The target is the Type VII secretion system protein EssD-like domain-containing protein from Actinomyces.

Target sequence: MPNVTYTVDGTFHYTTDGAGRTVLVEADGFEVARWRRRSKRLQAQIGHLGGEGFNGGHLAAHEFGGPPEAINVAPMHRDVNLPVKGVDTFYKFEKKVRDDPGNYRDIRVEVRYADPGAASPTGSLEGLDPASRVPEKFRVKWKNSEGALDGKVFPNKAAADR

Starting minibinder: GLDSELIRYYASVSLIIRDEDGNVLLEAFFSEKEKLYVVKFSNGSVLRFKTAEKYAKYYHKLLDMPIPPPKFDYDKFIKLAN

Structure prediction before any mutation:
Amino acid sequence: MPNVTYTVDGTFHYTTDGAGRTVLVEADGFEVARWRRRSKRLQAQIGHLGGEGFNGGHLAAHEFGGPPEAINVAPMHRDVNLPVKGVDTFYKFEKKVRDDPGNYRDIRVEVRYADPGAASPTGSLEGLDPASRVPEKFRVKWKNSEGALDGKVFPNKAAADR
Amino acid sequence: GLDSELIRYYASVSLIIRDEDGNVLLEAFFSEKEKLYVVKFSNGSVLRFKTAEKYAKYYHKLLDMPIPPPKFDYDKFIKLAN
């Protein structure tokens, strides 16, 4: 829904903008979950909005119990979503969180769009620009083990174009 | 299709949807008093589900809108339960 906040069991908080796009995910921390689920169909559907090189990426990783639904999935370039040699990727960040969760607290995943976008009048892509639903970048912020604020930016494009 | 583990997870958790002013639009949870799953809407409407599977399917539909409608509509959200 546009301009709402979803609270999933008080664990994950999702904020949407006026175009009905998730722009913020918040959690106190990420812990490996026993139930992990993803929808390959949904990920392919969302990835197609970005065209070649894009996949449906999870904003809160499914290994941390992130919901498999559309609220938690965005078009994400493969050079952000996957482990790529010599490239700082969201996948590699998630691995660091898994390996050292105490150093990554009060996590915020900001999803930035260049286009202001528009809400769908019908609940479909008809009459919408699909590119307006593709993030420009992901900004992640957290508190480290010393209580200091830290952050990282992942431009949502091929590594060669950064 | 939801699998048994996701059904079990959604049956164990709640959902709250708030507008931009922080007012609750919808709250989904298990009622210990009624021994069933409840979805309460801000207009006073209530959905009741006897099984974890039906509740989890509804919970899933609320989160799984890749291109959502332009505003919250009580009648449309209630009809998602069918």

Every structure and binding effect described here was computed rather than measured.

The first mutant, Y9->M + E20->Q + D64->F, came out behind the starting design in the prediction. Binder residue 9 moved from target W35 to R37, R38 and P68, and Q20 lost a backbone hydrogen bond to target N3. F64 reached target L42, but its side chain could not replace the aspartate's hydrogen bond to the A70 backbone. Binder Y10 and H60 also lost their bonds to target E69, although Y59 gained one.

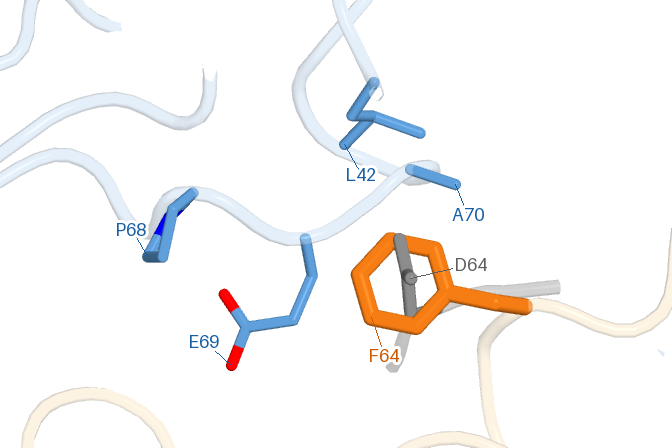
D64->F is shown with target L42, P68, E69 and A70, with the old side chain gray, the new one orange and target residues blue. Each close-up shows one of several predicted models, with close polar atoms joined by dashes; the text goes by what most predictions agree on, which may be fewer bonds.

With D19->E + L25->A + L63->R, predicted affinity decreased sharply, and the binder could not be placed reliably. Binder D19 and L25 had only grazed the target, whereas L63, on the second helix, had nestled against target Y6, E69 and I71. A charged arginine in that largely hydrophobic spot was the likeliest problem.

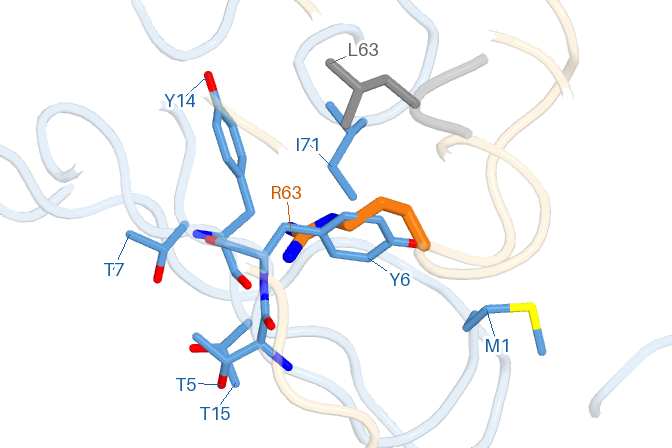
L63->R is laid onto the earlier design's pose, near target Y6, T7 and I71.

The modelled interaction became much weaker with I16->D + L62->W + P68->F, leaving no trustworthy arrangement. Binder I16 had paired through its backbone with target T7, and aspartate is a poor strand former. The other substitutions added bulk where binder L62 had brushed target Y6 and binder P68 had rested on M1, P2 and G20. Any of them could have contributed.

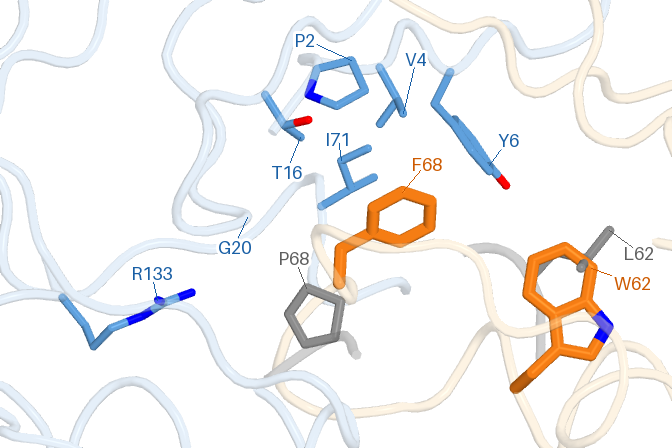
P68->F and L62->W are shown with target residues including P2, Y6 and G20.

I17->V + H60->N + P70->K fell far behind in the prediction, with no dependable binding mode. Binder I17 had covered target V4 and Y6, H60 had hydrogen-bonded to target E69, and P70 had lain against target S120 and P121. Shortening the first two side chains and loosening a proline-rich loop may have removed several supports at once.

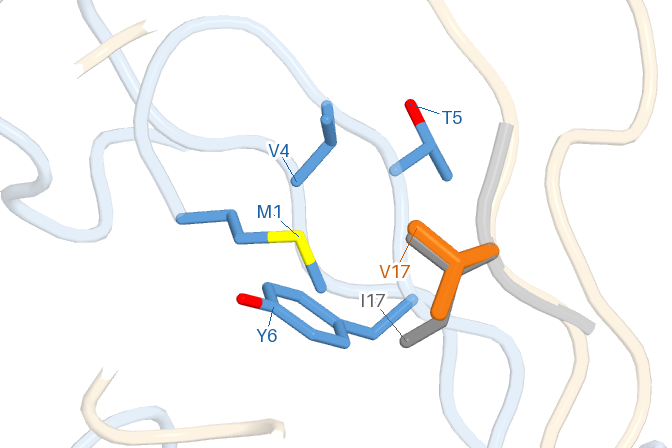
I17->V is shown with target M1, V4, T5 and Y6.

Predicted affinity decreased for R18->K + K71->D + F72->M. Binder K18 retained the backbone bond to target T5, M72 still touched target M1, and residue 71 remained peripheral. These nearly unchanged contacts did not explain the decline.

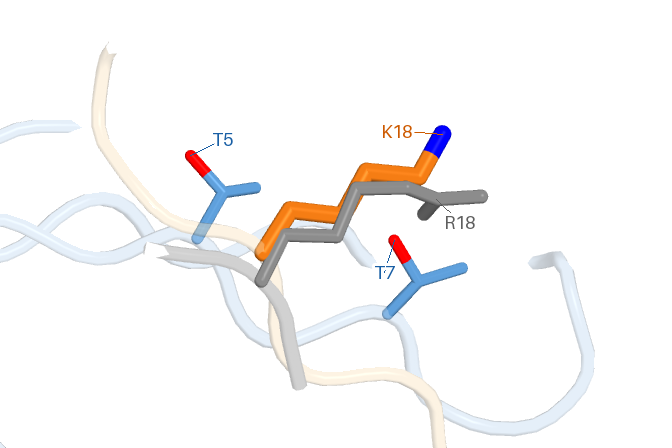
R18->K is shown beside target T5 and T7.

The mutant V13->I + L63->A + P68->K gave a much weaker modelled interaction. Binder I13 still leaned on target D9, but neither A63 nor K68 kept a stable contact. Residue 63 lost both its packing and its backbone bonds to target A70 and I71. Together with the arginine mutant, this suggested that the site needed a sizeable hydrophobic side chain.

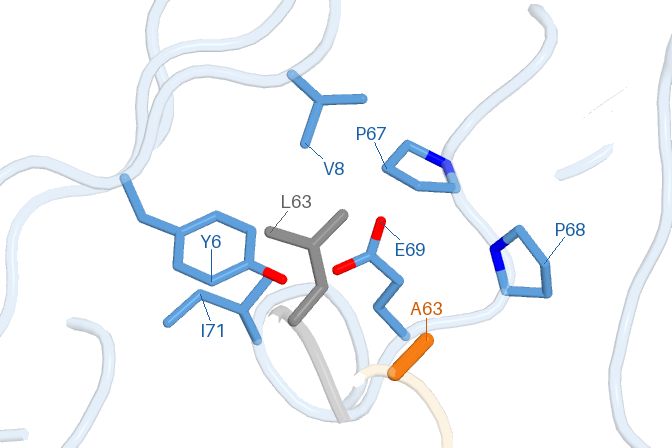
L63->A is shown with target residues including Y6, V8, E69 and I71.

For E5->R + L15->Q + I67->M, predicted affinity dropped steeply and the binder's placement became uncertain. Binder L15 had lain on target Y6, a ring probably better matched by leucine than by polar glutamine. Binder I67 had fitted against target G123, S124, L125 and R133, while E5->R reversed a charge near target R34 and W35. Their separate effects could not be resolved.

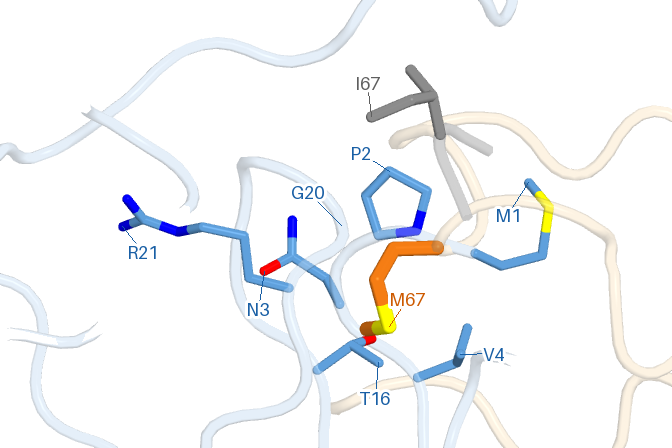
I67->M is laid onto the earlier design's pose, near target M1, P2, V4 and G20.

V13->E + R18->K + P69->T came out behind in the prediction. Binder E13 hardly touched target D9, plausibly because like charges repel, while K18 kept its backbone pairing. Binder T69 left target M1, as did binder P68 and F77, and L63 lost contact with target Y6.

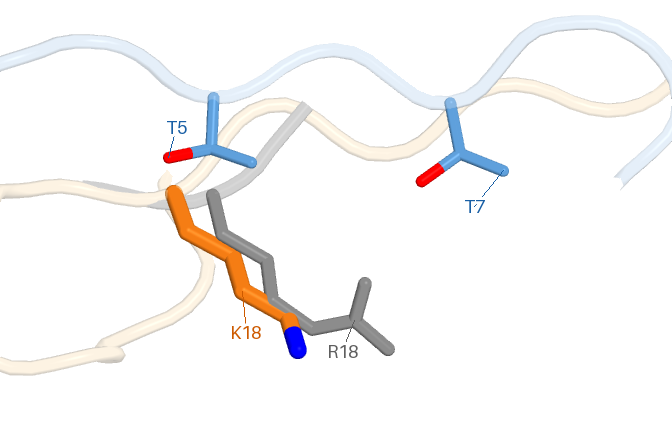
R18->K is shown next to target T5 and T7.

The pair H60->Y + D64->E made the modelled interaction far weaker, and no reliable complex emerged. Binder H60 and D64 had both pressed against target E69, hydrogen-bonding to it and to the A70 backbone, respectively. The replacements could also form hydrogen bonds, but their extra length may have spoiled the geometry.

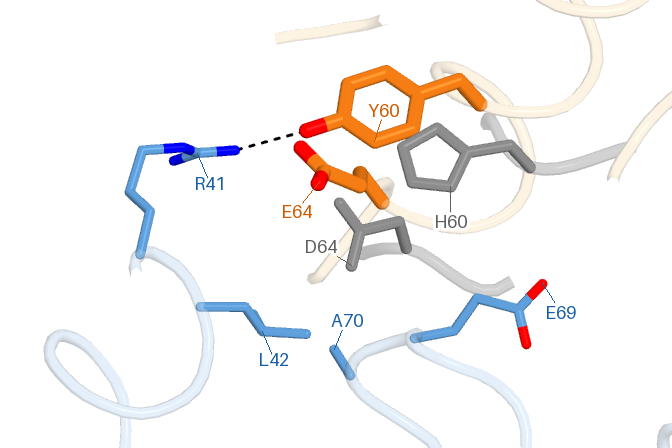
D64->E and H60->Y are shown with target R41, L42, E69 and A70.

Predicted affinity increased with V13->K + I16->T, and this mutant replaced the starting sequence as the working design. Binder K13 preserved valine's packing on target D9 and added a salt bridge, while neighboring S14 gained another hydrogen bond to D9. Binder T16, branched and well suited to a strand, kept the backbone bond to target T7. Charge pairing was a plausible explanation, consistent with the isoleucine and glutamate mutants at position 13, although neither substitution was tested alone.

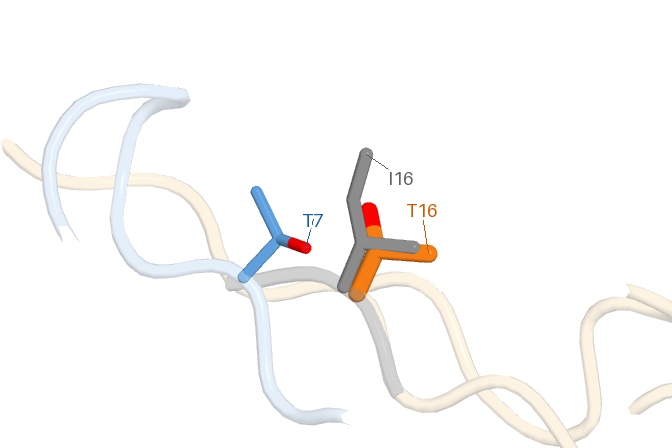
I16->T is shown beside target T7.

Against the new working design, Y9->M + D64->K came out behind in the prediction. Binder M9 stayed on target W35 and also reached P67 and P68. Binder K64, despite its complementary charge, scarcely met target E69 and lost the bond to A70. The backbone bonds from binder L63 to target A70 and I71 disappeared too, suggesting that the short aspartate had helped seat this segment.

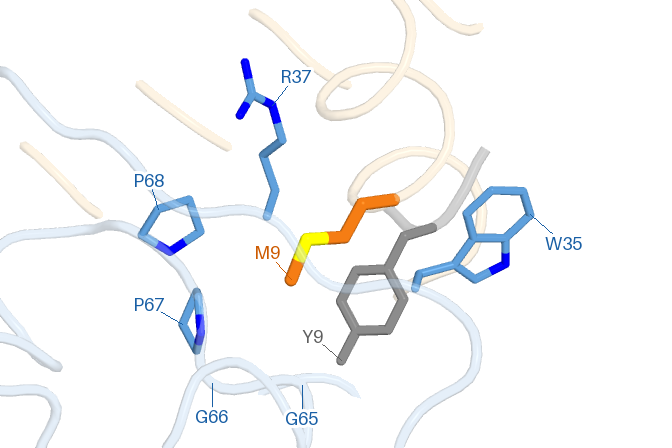
Y9->M is shown with target residues including W35, R37, P67 and P68.

A large decrease in predicted affinity followed S14->Q + Y59->A + P69->A. Binder Q14 kept the backbone pairing with target D9 but lost serine's other bonds to it, perhaps because it was too long. Neither alanine held on to the target, and both binder L15 and L63 came away from target Y6.

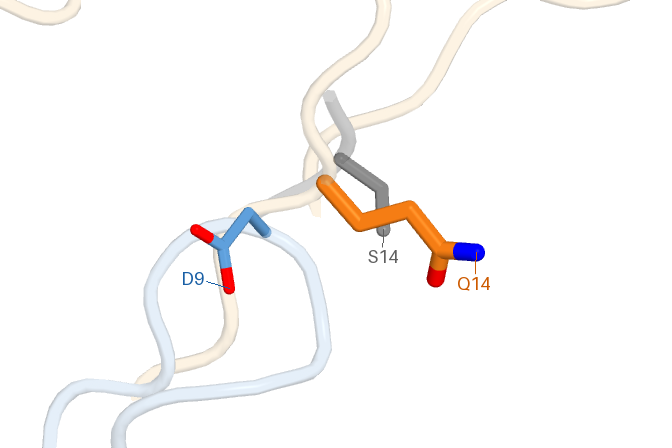
S14->Q is shown beside target D9.

L15->S + R18->Y + M65->L finished far behind the working design in the prediction, without a credible docking position. Binder L15 had covered target Y6 and V8, which a small polar serine would struggle to do. Binder R18 had bonded to target T5 through its backbone and M65 had only skimmed target A70, so their roles in the decline were less clear.

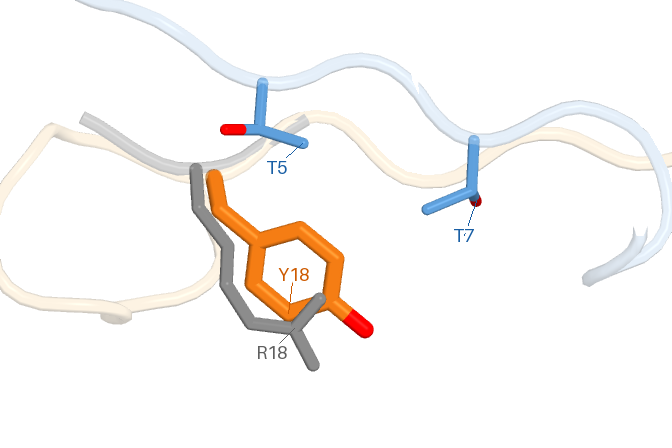
R18->Y is shown beside target T5 and T7.

With R18->K + L25->K + Y59->R, the modelled interaction weakened greatly. Binder K18 still paired with target T5, and K25 lost leucine's faint contact with target V4. Binder R59 formed a salt bridge to target E69, but Y10 and H60 lost their hydrogen bonds to that glutamate. The new charge pair may have displaced better-placed partners.

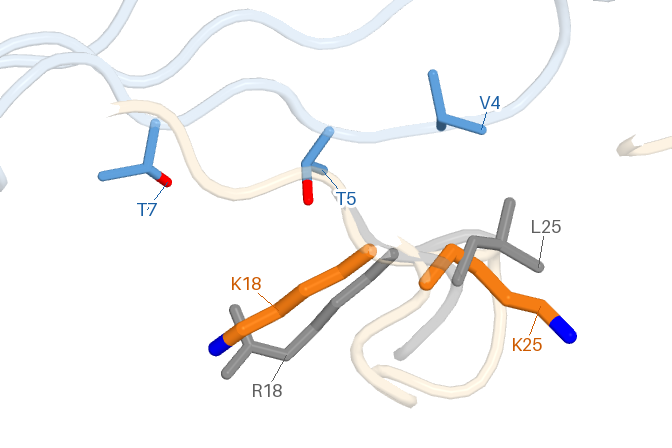
R18->K and L25->K are shown with target V4, T5 and T7.

L6->E + R18->T + F77->L came out ahead in the prediction and became the working design, retaining K13 and T16. Binder E6 gave up target W35 but stayed against R37, placing an acid beside a positive charge. Binder T18 kept the backbone bond to target T5, and threonine may have stabilized the strand better than arginine, lysine or tyrosine. Binder L77 largely withdrew from target M1, while M65 gained contact with it. No single substitution could be credited.

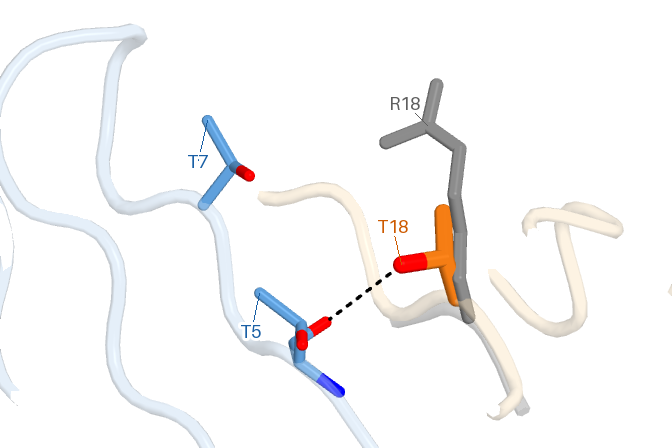
R18->T is shown beside target T5 and T7.

This was the best design overall, with a confidently modelled interface and a far stronger predicted interaction than the start. It carried L6->E + V13->K + I16->T + R18->T + F77->L.

Final minibinder: GLDSEEIRYYASKSLTITDEDGNVLLEAFFSEKEKLYVVKFSNGSVLRFKTAEKYAKYYHKLLDMPIPPPKFDYDKLIKLAN

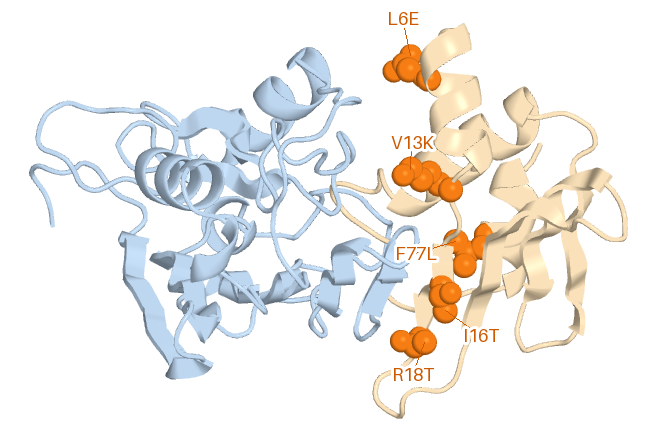
The whole final complex is shown with the target pale blue, the binder pale orange and side chains that differ from the start as orange spheres.

The predictions favored a binder that paired its backbone with target T5, T7 and D9, using strand-friendly threonines at binder positions 16 and 18. Hydrophobic binder L15, I17 and L63 covered the patch formed by target V4, Y6, V8 and I71. Charge matching was favored at the edges, with binder K13 and a small S14 at target D9, and acidic binder E5 and E6 beside target R37, where E5 formed a salt bridge.

Around target E69 and A70, the predictions favored keeping binder Y10, H60 and the short D64 as hydrogen-bonding partners. They also favored retaining binder Y9 on target W35, and the proline-rich binder loop from 66 to 70 against target M1, G20, A70, P121 and L125. Changes to avoid, judging from mutants that always combined substitutions, were polar or small residues at binder 15 and 63, acids at 13 and 16, longer side chains at 14 and 64, loss of the loop prolines, and new positive charges aimed at target E69 that disturbed the existing hydrogen bonds.